# Tuning a minibinder against a gamma-glutamylcyclotransferase family protein

The target is a gamma-glutamylcyclotransferase family protein from an Opitutae bacterium.

Target sequence: MTEDKYPAKVFVYGTLKRGGSNHDVMVRAGGKFLCEAKSVELRKLIVTHLPFLCDGHAPNGYQVEGEIFEIPDEHGLDKIDTLEGNGSFYQRRLDYFIELDAPNEHTAWVYYIIREMDGEPRKSF

Starting binder sequence: SISGLSPAEIEEEKEHIKRKLRDRAATLKFIAQFSDEEKEKIKDFISALKENYDELLEEYNELSQ

Modelled complex:
């Protein structure tokens, strides 16, 4: 039923991606790049200067693209949680992802914005 | 400390910090739209964000000397 807690898979779609402004936080968390992936479900990603991923089914949304990293321990995941304001600004939840270049599926943590967002959905940041 | 960096490496690090400053400022600007009740719920996050902004700004200024 439940998997081992660590390494924990985290799907990122914004500034934590390789080349992103906060990717150094992912590195300091001990994150190891696993794959490029997209959400299995259609999701609403709203992009301003920052990317906001909304939870819930979004029939006019996209299979949102991003990257999966493996985080080795709780200390590492706490660093990401702190950056994202988990439980206040964003909320971390498990969701399903499929690799862009292979039929492999993953269950991974992802950060959803805790508020309704209006705007044109996008596939990626 | 970033001693031993070339002028080009210093400018690259300054650009990196500016991107983080812009991200933090954009987050604070987005939060500014929140109600007083919502801001109270996330006040510790807001405080940490402001502190991180100040730390980044200090680091940027040190590289500019």
């Amino acid at each position: 039923m439940t998997e081992d807690k660590y390494p924990a898979k985290v799907f990122v779609y914004g500034t934590l991606k390789r080349g992103g402004s906060n990717h150094d936080v992912m590195v300091r968390a001990g994150g190891k790049f696993l794959c490029e992936a997209k959400s299995v479900e259609l999701r609403k990603l709203i992009v301003t200067h920052l990317p906001f991923l909304c939870d819930g089914h979004a029939p006019n949304g996209y299979q949102v693209e991003g990257e999966i990293f493996e985080i080795p321990d709780e200390h590492g995941l706490d660093k990401i949680d702190t950056l994202e304001g988990n439980g206040s600004f964003y909320q971390r939840r498990l969701d399903y992802f499929i690799e862009l270049d292979a039929p492999n599926e993953h269950t991974a943590w992802v950060y959803y914005i805790i508020r309704e967002m209006d705007g044109e959905p996008r596939k990626s940041f | 400390s970033i001693s031993g960096l070339s002028p080009a490496e210093i400018e690259e690090e300054k650009e990196h910090i500016k991107r983080k400053l812009r991200d933090r400022a954009a987050t604070l600007k987005f939060i500014a739209q929140f109600s007083d009740e919502e801001k109270e719920k996330i006040k510790d996050f807001i405080s940490a964000l402001k502190e991180n902004y100040d730390e980044l700004l200090e680091e940027y200024n040190e590289l500019s000397q």

All structures and effects on binding here are computed, not measured, and reflect how a structure prediction model judges the interface.

## Helix 1 and the target's N22 and H49 loops

The first mutant changes the binder's D to E at position 23, A to V at position 26 and F to Y at position 45, and it ranks worse than the start. E23 trades a hydrogen bond to target S21 for one to N22, and reaches target T15 and L50. V26 and Y45 keep their predecessors' partners. No single mutation can be blamed, and the start remains the incumbent, the best design so far.

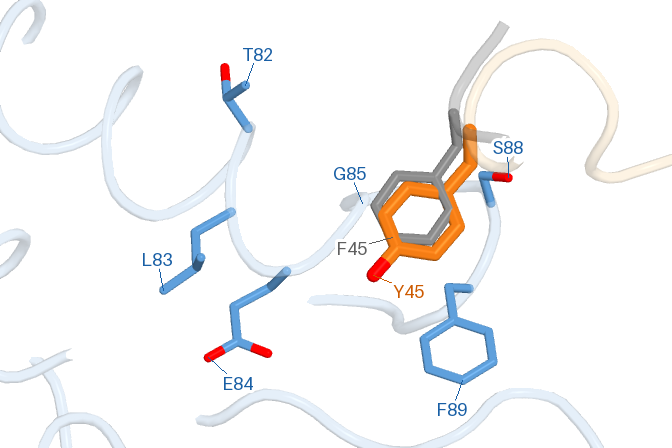
F to Y at position 45, with the old side chain gray, the new one orange and target residues, including E84, G85 and F89, blue. In every panel, a dashed line is a polar contact in that particular model; the discussion ignores those that don't recur across predictions.

A to D at position 26, alone, is predicted to improve binding. Both side chains rest against target H49 and L50, so no new partner explains the gain. Plausibly a carboxylate suits the neighboring histidine better than a methyl group does. D26 is carried forward.

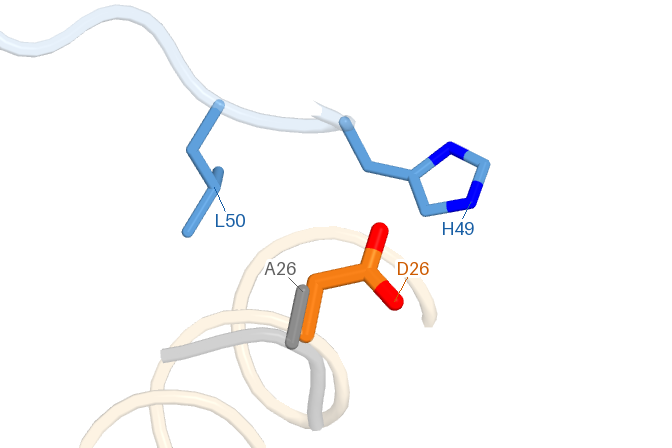
A to D at position 26, beside target H49 and L50.

Combining R to P at position 22, D to L at position 23 and R to F at position 24 brings a large predicted loss. The binder can no longer be placed reliably. In the incumbent, D23 and R24 both hydrogen-bond to target N22, which leucine and phenylalanine side chains cannot do. R22 has no stable partner, but proline there may distort helix 1.

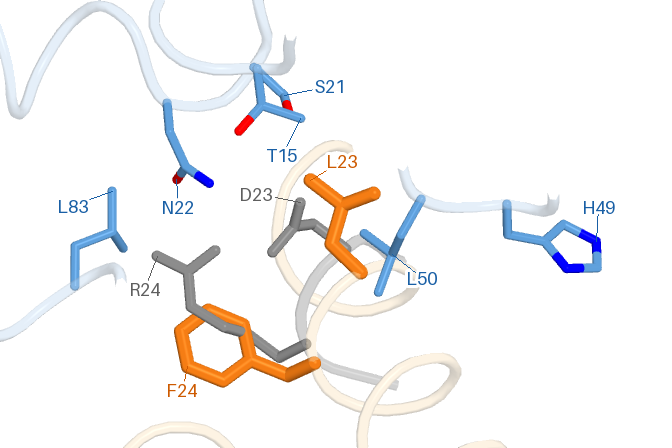
D to L at position 23 and R to F at position 24, with target S21, N22 and L50.

With R to H at position 19, T to I at position 27 and F to L at position 45, the design ranks far worse. Its docking is uncertain, leaving only the old contacts as clues: R19 lies against target S21, T27 against target F89, and F45 across target E84, G85 and F89. Disturbing any of these could be costly.

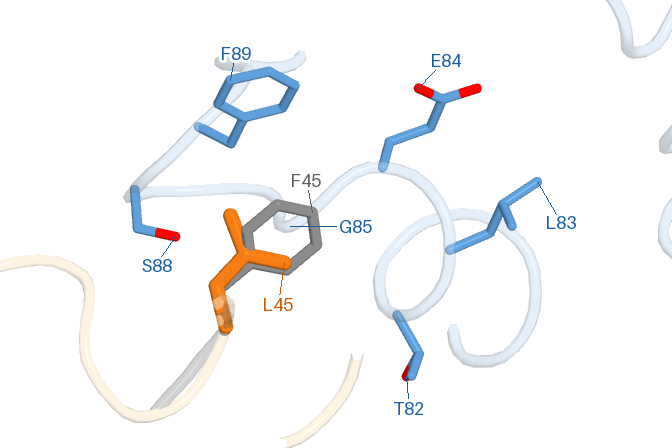
F to L at position 45, overlaid on the incumbent's pose near target E84, G85 and F89.

D to K at position 26 plus F to I at position 34 is predicted to be strongly deleterious. K26 still meets target H49 and L50, but with the charge reversed. In the binder's loop, I34 keeps target R115 and loses F89. The binder also shifts, and its F45 leaves target E84. Either the positive charge or the missing ring could be responsible.

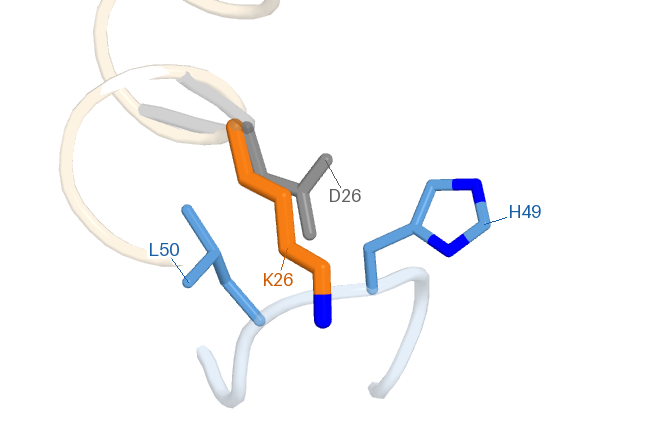
D to K at position 26, beside target H49 and L50.

## Charged side chains along both helices

The next mutant has K to A at position 20, R to K at position 22 and E to V at position 38, and is predicted to impair binding severely. No dependable complex emerges. Position 22 starts without a lasting contact, so the likelier cause is removing the salt bridges from K20 to target D24 and from E38 to target R115.

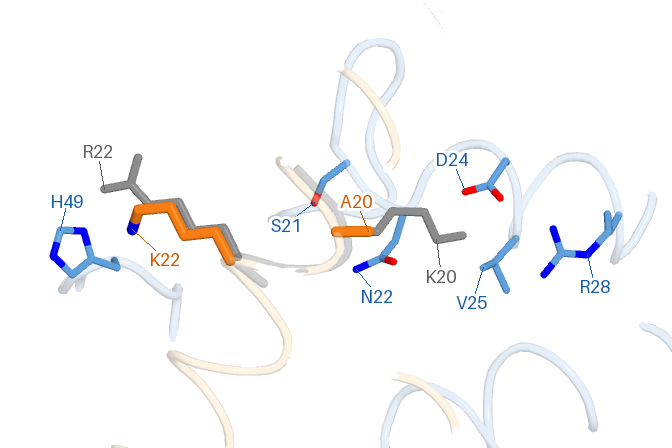
K to A at position 20 and R to K at position 22, overlaid on the incumbent's pose near target D24, R28 and H49.

R to L at position 19 with I to L at position 31 ranks much worse. L19 only grazes target S21, where arginine sits against it. L31 still touches target F89, but binder F34 no longer does. Leucine may be too short and nonpolar for the S21 loop, or its branching at 31 may upset the packing around F89.

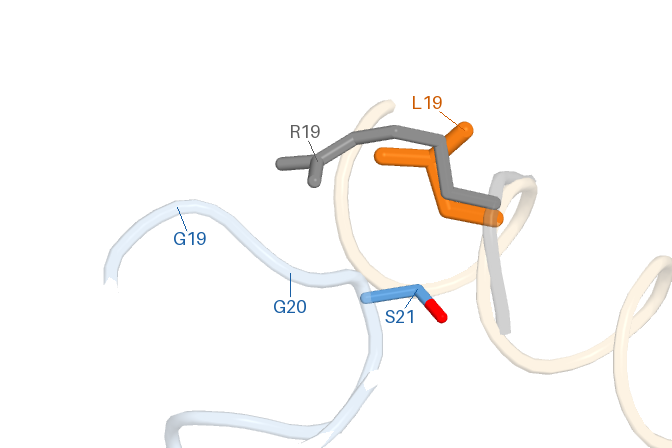
R to L at position 19, by target G19, G20 and S21.

A large predicted loss follows from R to H at position 24 alone. Arginine's hydrogen bond to target N22 disappears, and histidine finds no lasting partner. Binder D23 also lets go of N22, turning to target S21 and L50, while binder K20 gains target S21 and binder H16 loses target D24. Arginine's long reach seems to organize this whole polar patch.

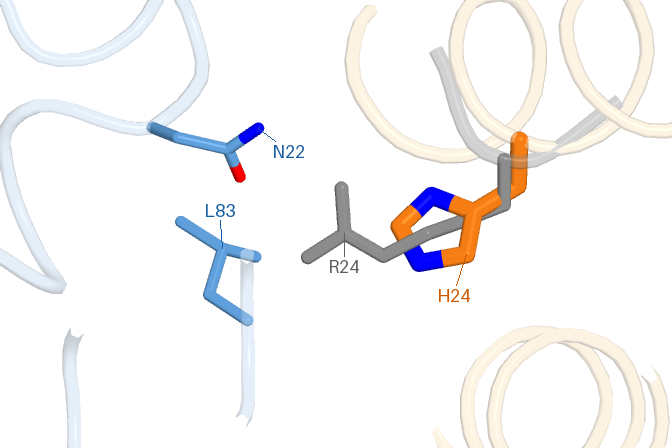
R to H at position 24, with target N22 and L83.

Changing R to T at position 22, E to Y at position 38 and F to H at position 45 is predicted to be highly deleterious. T22 stays off the target, Y38 touches target R115 without the salt bridge, and H45 loses target E84. Binder I42 picks up target F89, but binder F30 and F34 lose target R115 and F89, respectively. The damage may come from the lost charge pair, the disturbed aromatic packing or both.

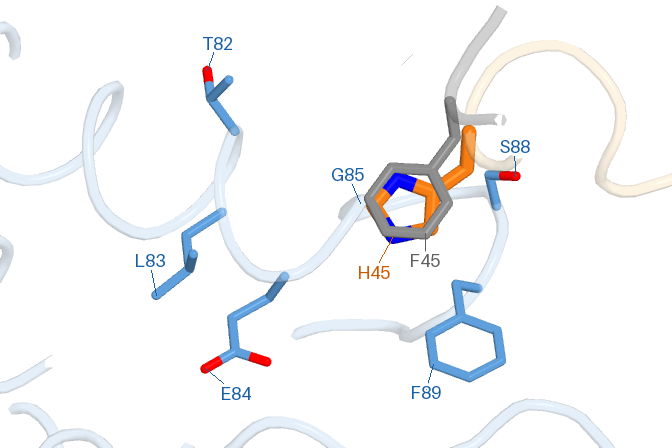
F to H at position 45, near target E84, G85 and F89.

D to N at position 23 together with K to R at position 41 yields a predicted gain. N23 preserves the hydrogen bond to target N22, so that bond needs no negative charge. On helix 2, where lysine has no regular partner, R41 hydrogen-bonds to the backbone of target S88 and I114, a job that suits its donor-rich guanidinium group. Both mutations join the incumbent.

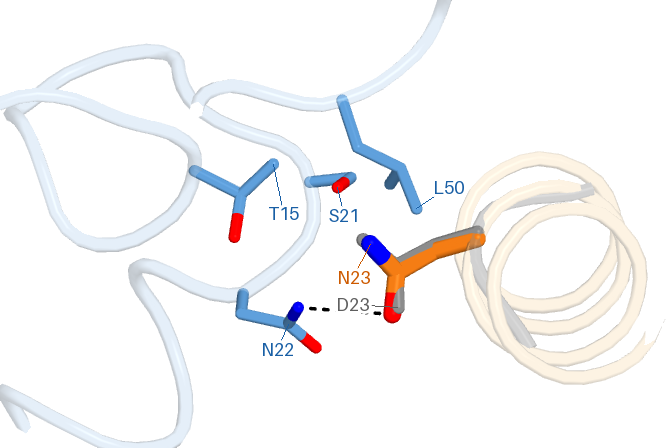
D to N at position 23, among target T15, S21, N22 and L50.

A mutant with R to I at position 19, E to F at position 38 and R to L at position 41 ranks far below this new incumbent. Its position on the target is unresolved. These hydrophobic side chains cannot replace R19's hydrogen bond to the target G19 backbone, E38's salt bridge or R41's backbone bonds, which probably explains the drop.

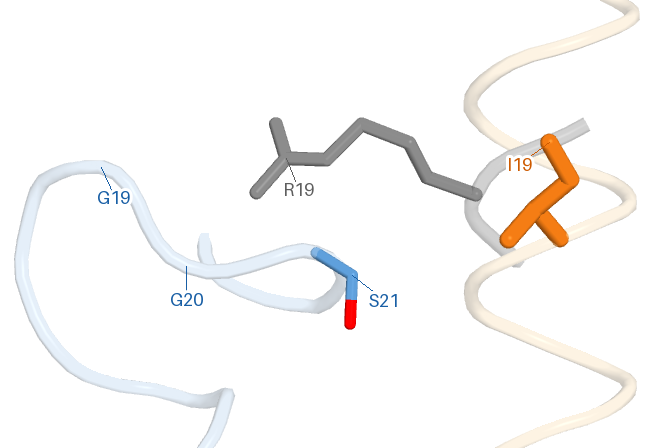
R to I at position 19, overlaid on the incumbent's pose by target G19, G20 and S21.

## Around target S88 and F89, and the binder's free surface

I to L at position 42 is predicted to be neutral. Leucine covers target S88 and F89 as isoleucine does, suggesting that either shape fits. Hydrogen bonds from binder H16 to target D24 and from binder R41 to target I114 drop out at no evident cost. The incumbent keeps I42.

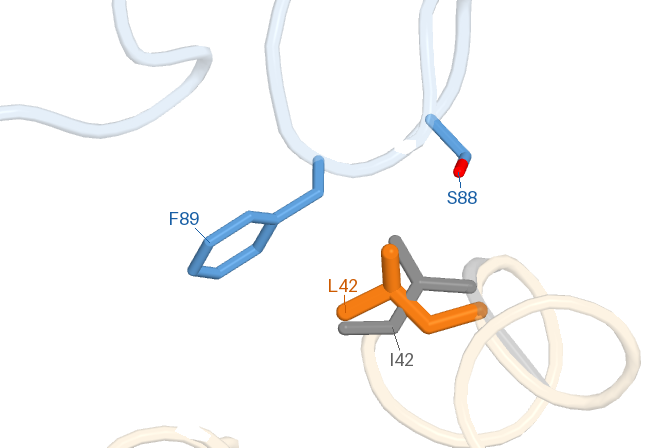
I to L at position 42, against target S88 and F89.

K to A at position 29 leaves the ranking essentially unchanged, and is not kept. Neither residue consistently reaches the target. The same H16 and R41 hydrogen bonds vanish again, hinting that they contribute little.

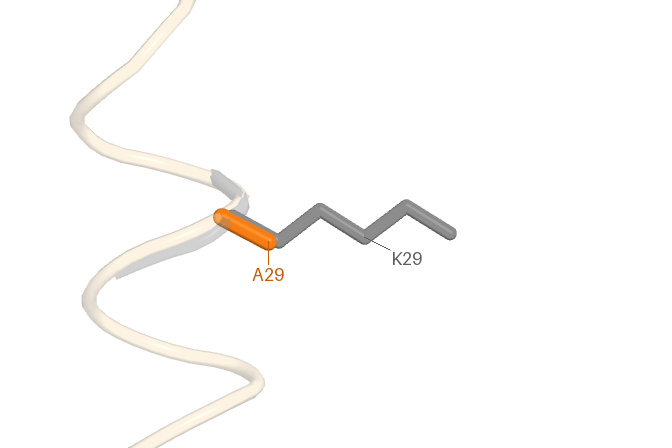
K to A at position 29, with no target residue near enough to draw.

Together, R to K at position 19, F to Y at position 30 and E to D at position 38 are predicted to impair binding greatly. Although each swap is conservative, no trustworthy arrangement results. F30 nestles among target F52, F89, R115 and M117, where an added hydroxyl may not fit. The shorter K19 and D38 may also fall short of target G19 and R115.

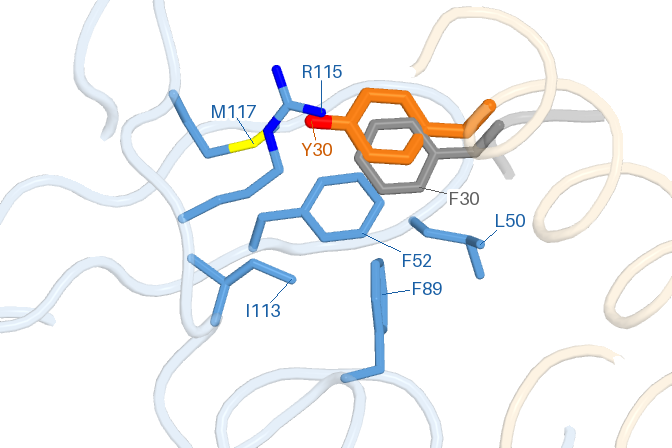
F to Y at position 30, among target F52, F89, R115 and M117.

On its own, R to Q at position 41 ranks worse. Glutamine loses the backbone hydrogen bonds to target S88 and I114 and gains nothing stable. Since lysine also fails to engage here, arginine's reach and geometry seem to matter more than polarity or charge alone.

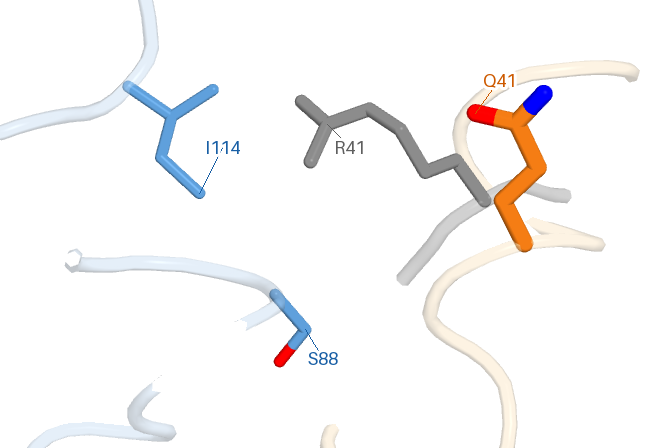
R to Q at position 41, with target S88 and I114.

R to H at position 19, I to M at position 31 and F to Q at position 34 produce a steep predicted loss. The binding mode becomes unclear. In the incumbent, I31 and F34 both lean on target F89, and F34 also on target R115, so polar glutamine may weaken that cluster. Losing R19's hold on the target G19 backbone is another candidate.

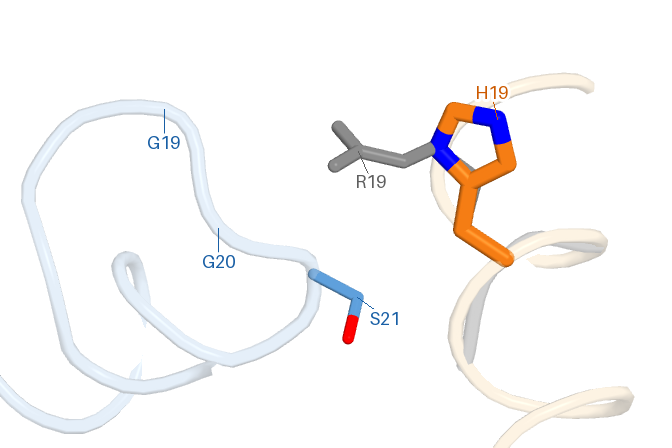
R to H at position 19, overlaid on the incumbent's pose near target G19, G20 and S21.

E to A at position 58 ranks about level with the incumbent, which stays. This helix 2 position makes no persistent target contact with either side chain. Binder H16's hydrogen bond to target D24 again goes without apparent penalty.

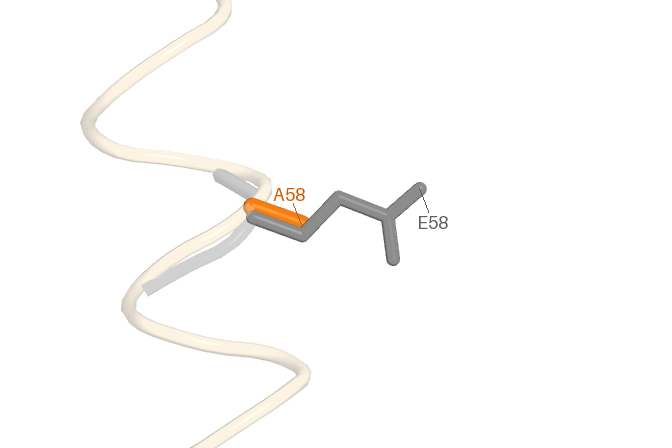
E to A at position 58, too far from the target for any of its residues to be drawn.

The combination of I to L at position 42, F to Y at position 45 and A to F at position 48 is predicted to be beneficial, and all three are kept. L42 stays on target S88 and F89. Y45 retains the ring's contacts, adds target L83 and hydrogen-bonds to its backbone. F48 reaches target T82 and L83, which alanine does not, while binder R41 loses its bond to target I114.

L42 alone is neutral, and Y45 lacks this hydrogen bond in the lower-ranked first mutant. The gain may therefore come from F48 or its pairing with Y45, but no mutant isolates either.

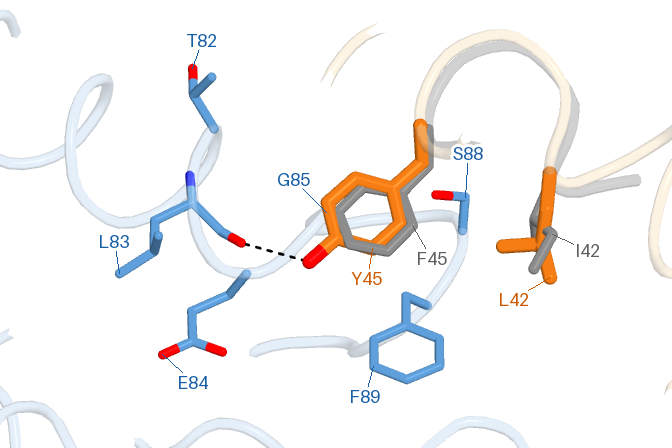
F to Y at position 45 and I to L at position 42, with target L83, E84, S88 and F89.

## The whole interface

That mutant is the best overall and ranks far better than the start. It carries N23, D26, R41, L42, Y45 and F48, and its interface is predicted with confidence.

Final binder sequence: SISGLSPAEIEEEKEHIKRKLRNRADTLKFIAQFSDEEKERLKDYISFLKENYDELLEEYNELSQ

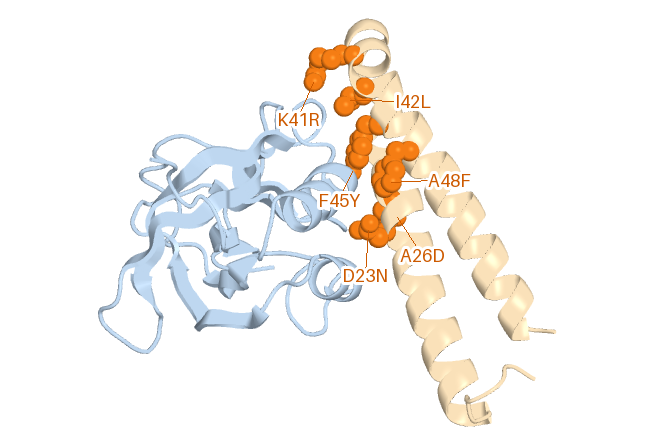
The final complex, with the target pale blue, the binder pale orange and side chains that differ from the start as orange spheres.

The predictions favor a largely hydrophobic cluster around target F89, built from binder T27, F30, I31, F34, isoleucine or leucine at 42 and an aromatic ring at 45. Y45 with F48 extends it toward target T82 and L83.

Among the polar positions, single mutations support arginine at 24 for target N22, aspartate at 26 beside target H49 and arginine at 41 for the target S88 backbone. Combined mutants suggest, less directly, keeping R19 at the target's G19 loop, N23 at target N22, and the salt bridges from K20 to target D24 and E38 to target R115.

Binder positions 29 and 58 tolerate alanine. The predictions disfavor shortening the contacting arginines, replacing charged contacts with hydrophobic ones, and combinations that alter F30 or F34, put lysine at 26 or put proline in helix 1.